# Antibody recognition of a helical surface on Blo t 21

A phenylalanine stands out from a helix of the mite allergen Blo t 21, with leucines beside it and acidic side chains and histidines nearby. This site is the target of a ranked series of antibody Fv variants. Structures and binding outcomes alike are computational predictions, and none is measured by experiment.

Target sequence: LPVSNDNFRHEFDHMIVNTATQRFHEIEKFLLHITHEVDDLEKTGNKDEKARLLRELTVSEAFIEGSRGYFQRELKRTDLDLLEKFNFEAALATGDLLLKDLKALQKRVQDSE

Starting Fv: VH: QVQLQESGPGLVKPSETLSLTCTVSGFSLSDHNSHWVRQAPGKGLEWLGVINYNGYTHYNTPFTSRLTISVDTSKNQFSLKLSSVTAADTAVYYCARNYNSALDHWGQGTLVTVSS VL: EIVLTQSPDFQSVTPKEKVTITCRASQSVGSSLHWYQQKPDQSPKLLIKHATTLQSGIPSRFSGSGSGTDFTLTINSLEAEDAATYYCQQTKGNTITFGQGTKLEIK

The predicted pose of the binder on its target:
């Protein structure tokens, strides 16, 4: 028998939650890697590394902002149940913390000479 | 072999803090949300709250001032602290996980009695 | 908070008969209603998710129907092992709530 529209939607939303979780892990790993490179830049002052890191941080910022926008749009849905909303809200909260940390790294890179 | 197992003291004195741990195996806490549910003797089921692997929580309204749920993914554990307990908090406490908003696996439960 | 009211509270039934348990929500929960079986001294076991979807490993004699506020769990040909308490649960509201339970006994 075909899967009902309600059942398909809930399985699809489960896949979206898993995807959000994977993006969350990827963002965390990426930010840790960038942090190590900023630490090294502050010791060396290498101008080519500064320019590269500023570009990388801009790309990272766009990635986090894009993910944040996606979760905000999903939260406007009226068909989500409590646990589906919980997952998108949790992802937003983590994205906000990661963006705050990223902006601090941007300032460190900008201020290096 | 998804498993969840509650542990902690079975007897707690009134006004003290009830503290339980759920240890999981056969799945990753990063893939599922973790719940606490309780059942007073002879009574129905009462949902307490949910936590994700990053520590984001949502609590049932009457418990927001007394309940803390926490998680330690490196130990495959999440926990419950319920402060200022009374006899009304005597119950079997279950940990559970959800898949697709349904609680598809439950621990075996542990009875906690609040008594002098 | 969304209140779930089950009917009946208790039912004594003969094996092989059809059993119907209802759950009424105080406000619409869409399809975000789930059914659990709890046998004496055991933890609850998921039977039906999202009103109608049978959980893997659950016998096909169990089925669920309904949406919105009125839901039904049906056991088409009762087996002795089905003696248990049955709970509905909603996940639509700002908190998760359960019905008060329906206890089935075998005559």
């Amino acid at each position: 028998l075909p899967v009902s529209n309600d059942n398909f939607r809930h399985e699809f939303d489960h896949m979206i939650v898993n995807t959000a979780t994977q993006r969350f892990h990827e963002i965390e790993k990426f930010l840790l890697h960038i942090t190590h490179e900023v630490d090294d830049l502050e010791k060396t002052g290498n101008k080519d590394e500064k320019a590269r890191l500023l570009r990388e941080l801009t790309v990272s910022e766009a990635f986090i902002e894009g993910s944040r926008g996606y979760f905000q749009r999903e939260l406007k849905r009226t068909d989500l149940d409590l646990l589906e909303k919980f997952n998108f809200e949790a992802a937003l909260a983590t994205g906000d913390l990661l963006l705050k940390d990223l902006k601090a790294l941007q300032k460190r890179v900008q201020d290096s000479e | 072999q998804v498993q969840l197992q509650e542990s902690g003291p079975g007897l707690v004195k009134p006004s003290e803090t009830l503290s339980l741990t759920c240890t999981v195996s056969g799945f990753s806490l990063s893939d599922h949300n973790s719940h606490w549910v309780r059942q007073a003797p002879g009574k129905g089921l009462e949902w307490l709250g949910v936590i994700n692997y990053n520590g984001y929580t949502h609590y049932n309204t009457p418990f927001t001032s007394r309940l803390t749920i926490s998680v330690d993914t490196s130990k495959n554990q999440f926990s419950l602290k319920l402060s200022s307990v009374t006899a009304a908090d005597t119950a079997v406490y279950y940990c559970a996980r959800n898949y697709n908003s349904a609680l598809d696996h439950w621990g075996q439960g542990t009875l906690v009695t609040v008594s002098s | 908070e969304i209140v779930l009211t089950q009917s009946p509270d208790f039912q004594s039934v003969t094996p092989k008969e059809k059993v119907t348990i209802t759950c009424r929500a105080s406000q619409s929960v869409g399809s975000s209603l789930h059914w659990y079986q709890q046998k004496p001294d055991q933890s609850p076991k998921l039977l039906i998710k999202h009103a109608t979807t049978l959980q893997s490993g659950i016998p096909s004699r169990f089925s669920g129907s309904g949406s919105g506020t009125d839901f039904t769990l049906t056991i088409n040909s009762l087996e002795a092992e089905d003696a248990a308490t049955y709970y509905c649960q909603q996940t639509k509201g700002n908190t998760i709530t359960f019905g008060q339970g329906t206890k089935l006994e075998i005559k």

Antibody residues carry the prefix H: for the heavy chain or L: for the light chain and are numbered sequentially along each. Unprefixed residues belong to the target. At the start, CDR-H2 gathers around the phenylalanine, F86, while CDR-H3 spans L83, H10, E11 and H14, and CDR-L3 follows the stretch from T78 to L83. Each candidate is built on the best design so far and compared with it.

## H:N54->R

H:N54, in CDR-H2, forms a hydrogen bond with T94. Arginine is slightly favored by the calculation and is carried forward. It rests against T94 and reaches E28 to form a salt bridge, which may only just outweigh the lost hydrogen bond.

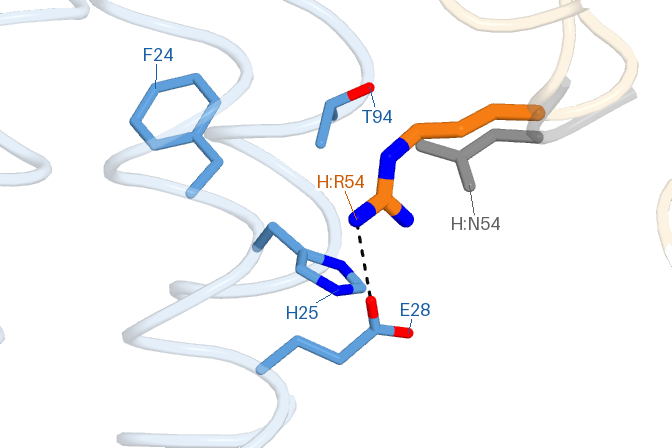
H:N54->R near F24, H25, E28 and T94, with the old side chain gray, the new one orange and target residues blue. Dashes in these pictures mark polar contacts in a single prediction; only those that persist from model to model count as bonds in the text.

## L:S32->D

L:S32, in CDR-L1, grazes D81. Predicted binding is essentially unchanged with aspartate, and serine stays. The new side chain lies against D81, so closer packing may offset repulsion between the two acids.

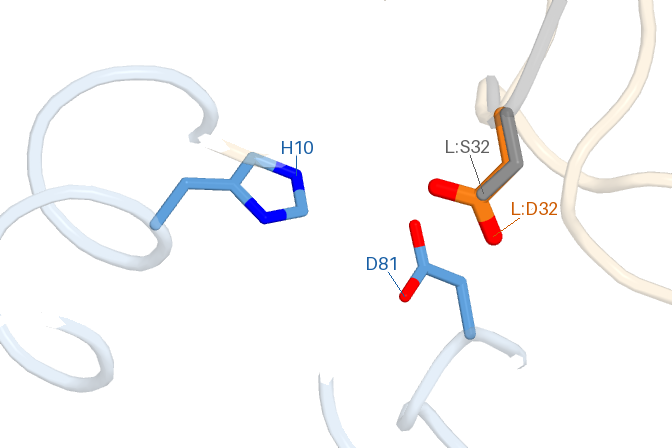
L:S32->D beside H10 and D81.

## H:R54->N + L:T91->S + L:G93->S

H:R54 pairs with E28. In CDR-L3, L:T91 hydrogen-bonds to D81 and the L82 backbone, and L:G93 brushes L82. This candidate underperforms in silico and is dropped. Both serines preserve the earlier contacts, while H:N54 trades the salt bridge for its bond to T94. That trade probably contributes, but its effect alone is slight, so the light-chain substitutions may share the cost.

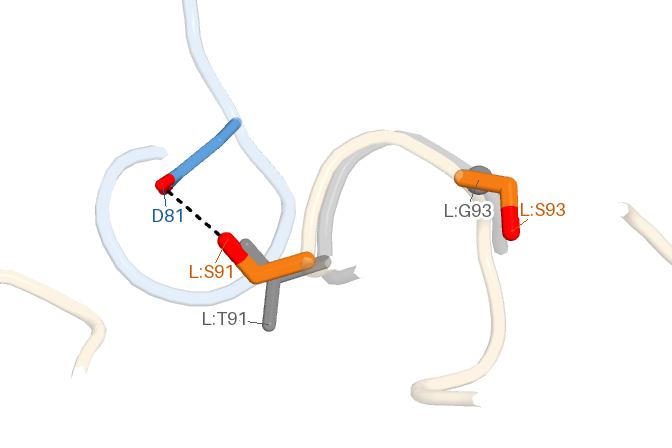
L:T91->S + L:G93->S, shown with D81.

## H:R54->H + H:H58->F + H:N100->D

H:R54 contacts E28 and T94, H:H58 in CDR-H2 covers L82 and F86, and H:N100 in CDR-H3 hydrogen-bonds to E11. The calculation shows no clear preference, so the set is not adopted. H:H54 turns to H25, H:F58 keeps both hydrophobic partners, and H:D100 puts a negative charge near E11. The contacts do not explain why these apparently poorer electrostatics bring no net penalty.

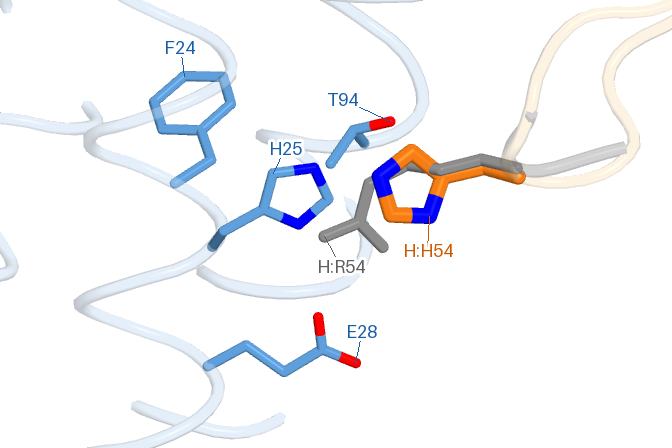
H:R54->H among F24, H25, E28 and T94.

## H:S34->H

H:S34, in CDR-H1, has no persistent contact with the target. Histidine is expected neither to help nor to hurt, and is left out. It too stays clear of the allergen. Indirect shifts may cancel, as H:S30 gains a hydrogen bond to H25 while H:N100 loses its bond to E11.

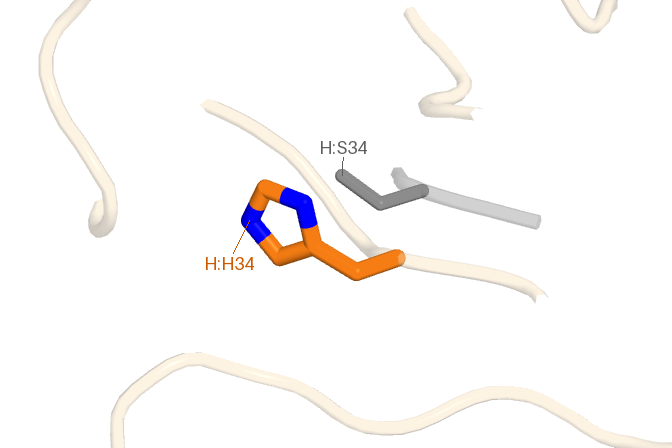
H:S34->H, with no target residue near enough to draw.

## H:V50->I + H:Y99->D + L:G93->Y

H:V50, in CDR-H2, sits against L83 and F86, H:Y99 in CDR-H3 hydrogen-bonds to E11, and L:G93 skims L82. The candidate performs about as well in silico as the best design so far, which stands. Isoleucine retains only F86, aspartate makes no lasting contact, and tyrosine hardly engages L82. New hydrogen bonds from L:S31 to D6 and N7 may compensate.

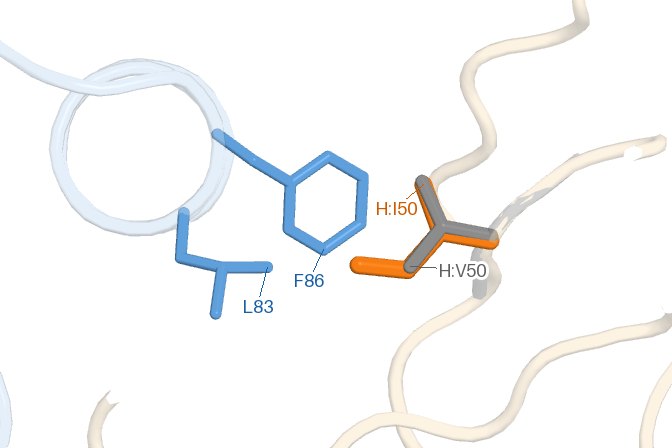
H:V50->I next to L83 and F86.

## H:Y56->F

H:Y56, in CDR-H2, lies across F86, E89, A90 and A93. Removing its hydroxyl makes little predicted difference, and tyrosine is retained. Phenylalanine loses E89 but keeps the nonpolar partners, suggesting that the ring does most of the work.

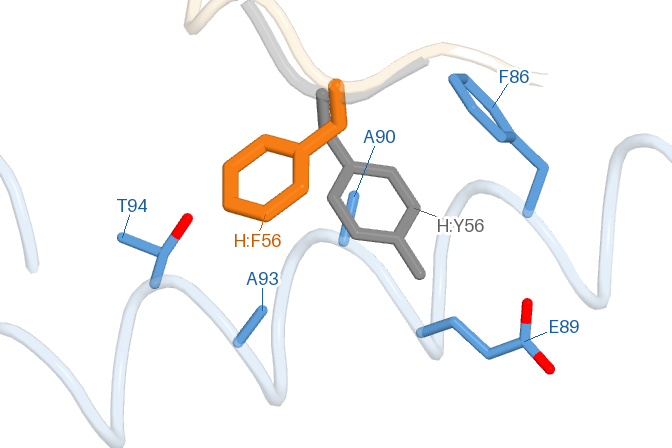
H:Y56->F with F86, E89, A90, A93 and T94.

## H:R54->E + H:N98->S + L:K92->M

H:R54 forms the salt bridge to E28, H:N98 in CDR-H3 touches L83, and L:K92 in CDR-L3 hydrogen-bonds to the backbone of T78 and L80. This candidate is predicted to bind better, and all three substitutions are carried forward.

H:E54 and H:S98 make only glancing contact with T94 and L83, respectively, whereas L:M92 settles against L80 and D81. Methionine may suit this loop because it can pack there without the cost of stripping water from a charge. None of the substitutions is tested alone, however, so the gain belongs to the set.

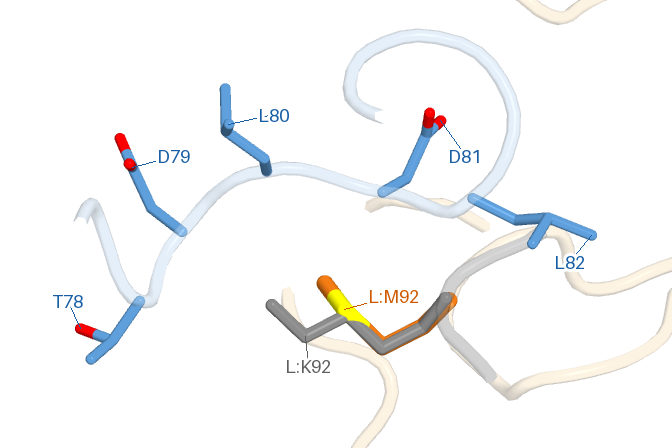
L:K92->M along T78, D79, L80, D81 and L82.

## H:D31->Q + H:S101->R + L:H50->L

H:D31, in CDR-H1, grazes H14 and N18. H:S101 in CDR-H3 hydrogen-bonds to D81 and touches L83, while L:H50 in CDR-L2 hydrogen-bonds to H10. The computed result is roughly a tie, and the candidate is set aside. Arginine forms salt bridges with D81 and E84 and bonds to H10, but leucine gives up H10 and glutamine finds no stable partner. Gains and losses plausibly balance.

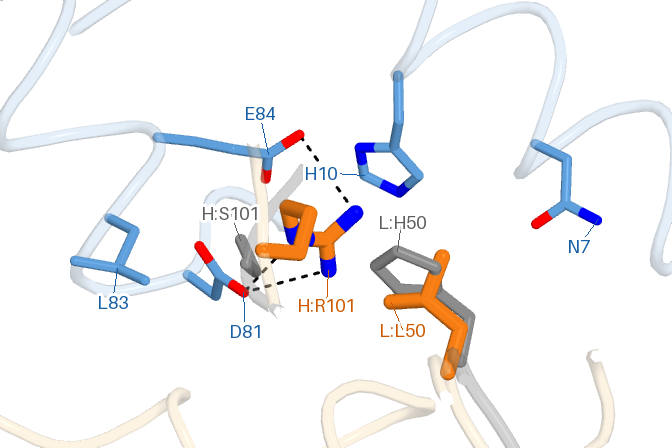
H:S101->R + L:H50->L amid N7, H10, D81, L83 and E84.

## H:N52->F

H:N52, in CDR-H2, rests directly against F86. Phenylalanine is strongly disfavored by the calculation and is rejected. The antibody can no longer be placed reliably on the target, so its new contacts cannot be interpreted. A likely explanation is that the space beside F86 fits a compact amide but not a bulky ring.

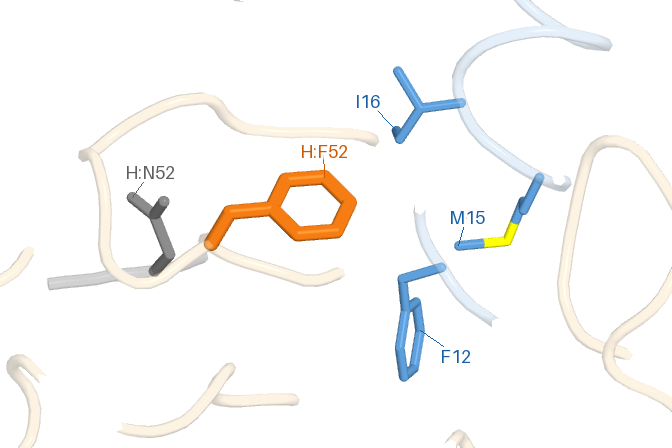
H:N52->F with the old binder superimposed on the new pose, alongside F12, M15 and I16.

## H:D31->N + H:Y56->F + H:N100->E

H:D31 lightly contacts H14 and N18, H:Y56 covers F86 and A90, and H:N100 touches H10 and hydrogen-bonds to E11. Together the substitutions are expected to hurt, and none is kept. H:N31 and H:F56 behave much like their predecessors, but H:E100 presses against E11, and H:Y99 loses its hold there. H:E54 also approaches E28. Charge repulsion may contribute, although the shorter H:D100 is tolerated in an earlier combination.

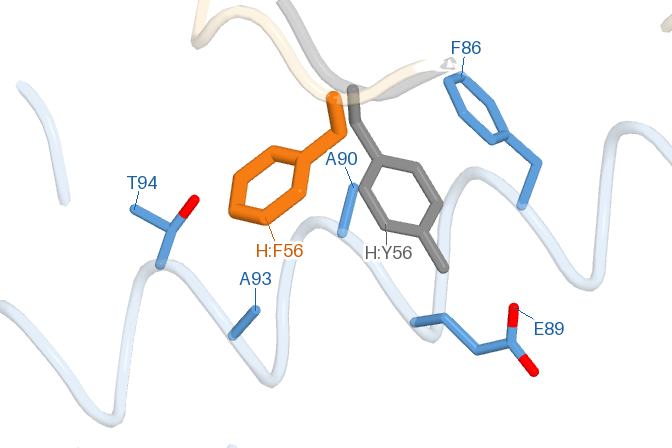
H:Y56->F beside F86, E89, A90, A93 and T94.

## H:E54->R + H:Y99->Q + H:N100->G

H:E54 just reaches T94. H:Y99 and H:N100 both hydrogen-bond to E11 and lean on H14 and H10, respectively. The combination is predicted to bind worse and is discarded. Arginine restores the E28 salt bridge, but glutamine keeps only H14, to which the glycine backbone also bonds. Reduced coverage of H10 and E11, perhaps with a more flexible CDR-H3, could account for the decline.

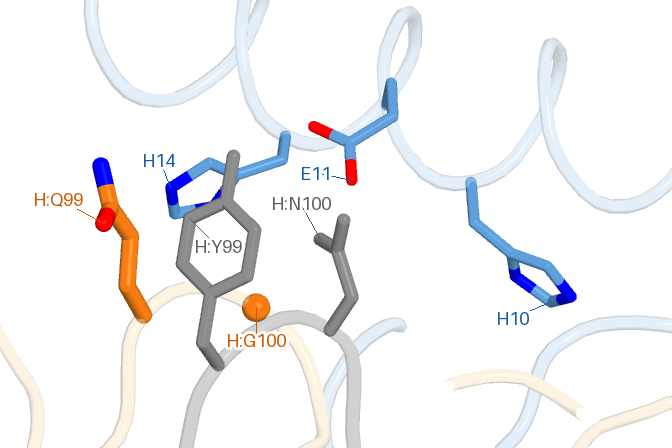
H:Y99->Q + H:N100->G facing H10, E11 and H14.

## H:Y56->F

In the best design so far, H:Y56 contacts F86 and A90. Phenylalanine alone is again neutral in the calculation and is not adopted. It keeps both partners and adds A93. This suggests that the earlier setback involving H:F56 stems from the accompanying substitutions.

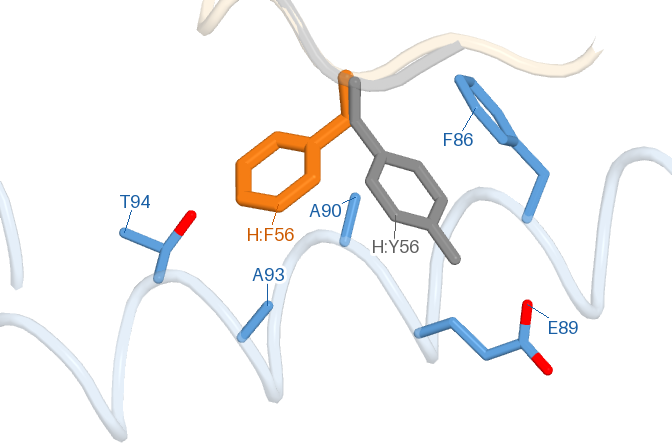
H:Y56->F near F86, E89, A90, A93 and T94.

## H:N100->A

H:N100 lies against H10 and hydrogen-bonds to E11. Alanine outperforms it in silico and is carried forward. The smaller residue nestles against H10 and E11, and its backbone hydrogen-bonds to H14. The H:D31 backbone also gains bonds to H14 and N18, although H:Y99 loses its bond to E11. A methyl group may let the loops sit closer to this helix while supplying packing and restraint that glycine lacks.

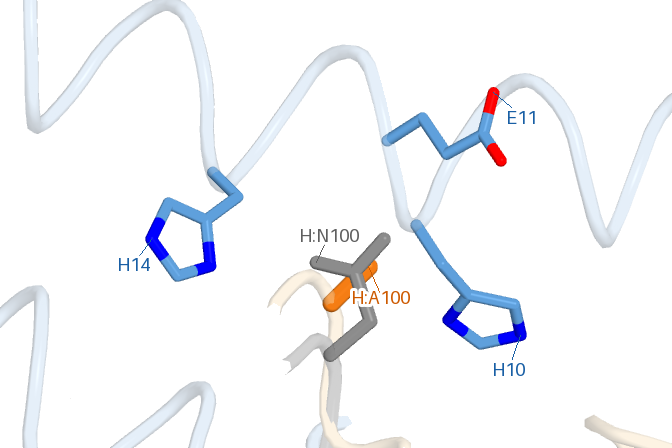
H:N100->A with H10, E11 and H14.

## L:T91->L

L:T91 hydrogen-bonds to D81 and pairs backbone to backbone with L82. Leucine leaves predicted binding about level, so threonine remains. The backbone bond survives, as it does with serine, and packing against D81 and L83 seems to make up for the lost polar contact.

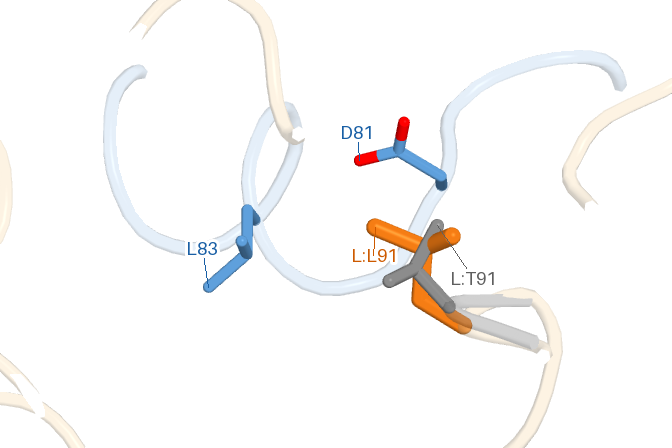
L:T91->L beside D81 and L83.

## H:N33->Y + H:Y99->N + H:A100->M

H:N33, in CDR-H1, touches F86 and hydrogen-bonds to N87, while H:Y99 and H:A100 together cover H10, E11 and H14. This candidate is predicted to bind far worse and is dropped. H:Y33 keeps its partners, but H:N99 only skims H14 and L83. H:M100 leaves H10 and E11 and extends toward L83, E84 and N87, and the H:D31 backbone bonds disappear. The redistributed bulk probably disturbs the close fit, though no single substitution can be blamed.

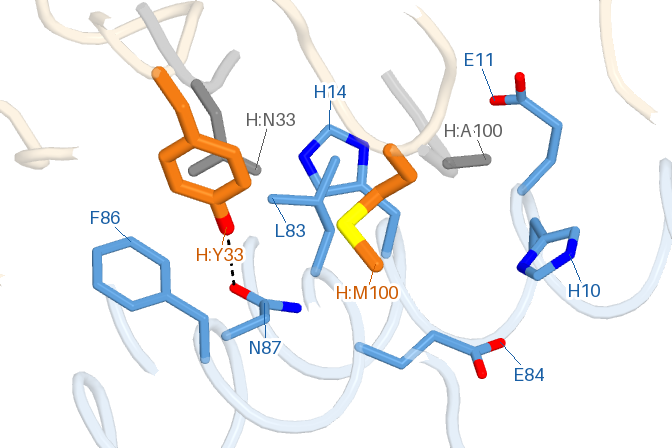
H:N33->Y + H:A100->M among H10, E11, H14, L83, E84, F86 and N87.

## H:H32->Y

H:H32, in CDR-H1, makes marginal contact with H14. The calculation is indifferent to tyrosine, and histidine stays. The new ring engages H14 no more closely, consistent with a peripheral position.

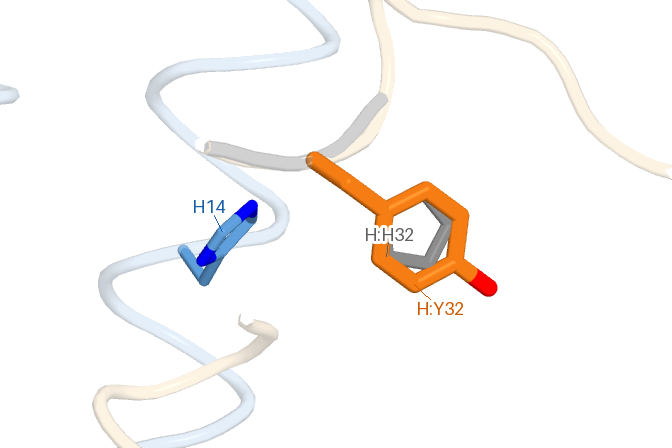
H:H32->Y near H14.

## The resulting design

The best design overall carries H:N54->E + H:N98->S + H:N100->A + L:K92->M. It is predicted to bind far better than the start, and its interface is modelled with confidence.

Final Fv: VH: QVQLQESGPGLVKPSETLSLTCTVSGFSLSDHNSHWVRQAPGKGLEWLGVINYEGYTHYNTPFTSRLTISVDTSKNQFSLKLSSVTAADTAVYYCARSYASALDHWGQGTLVTVSS VL: EIVLTQSPDFQSVTPKEKVTITCRASQSVGSSLHWYQQKPDQSPKLLIKHATTLQSGIPSRFSGSGSGTDFTLTINSLEAEDAATYYCQQTMGNTITFGQGTKLEIK

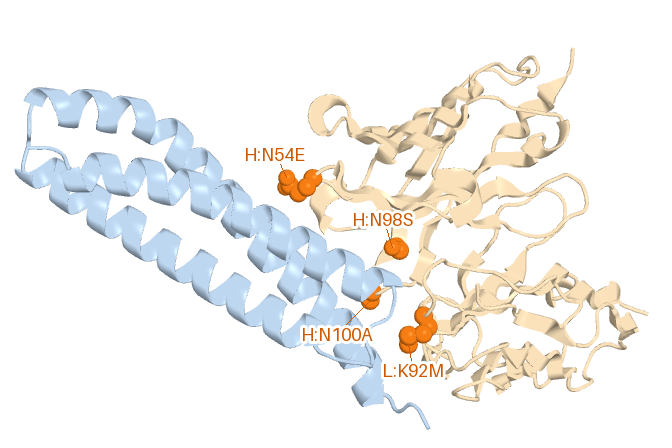
The whole final complex, with the target pale blue, the binder pale orange and side chains that differ from the start as orange spheres.

## What this target wants from a binder

The predictions favor a snug enclosure of L82, L83 and F86, provided by H:N33, H:H35, H:V50, H:N52, H:Y56, H:H58 and L:I96. Either tyrosine or phenylalanine serves at H:56, whereas compact asparagine is strongly preferred to phenylalanine at H:52.

Against H10, E11 and H14, the favored arrangement is a small alanine at H:100 beside an aromatic H:Y99, with backbone groups supplying hydrogen bonds. Around D81, it combines hydrogen bonds from H:S101 and L:T91, whose side chain can vary, with nonpolar packing by L:M92. That methionine is supported only in company with H:S98 and H:E54, which in the final model bonds to H25.

The calculations argue against a bulky ring at H:52 and, less certainly because the evidence comes from combinations, against long side chains or glycine at H:100. Added salt bridges are an unreliable guide to predicted binding here, and close fit appears to matter more.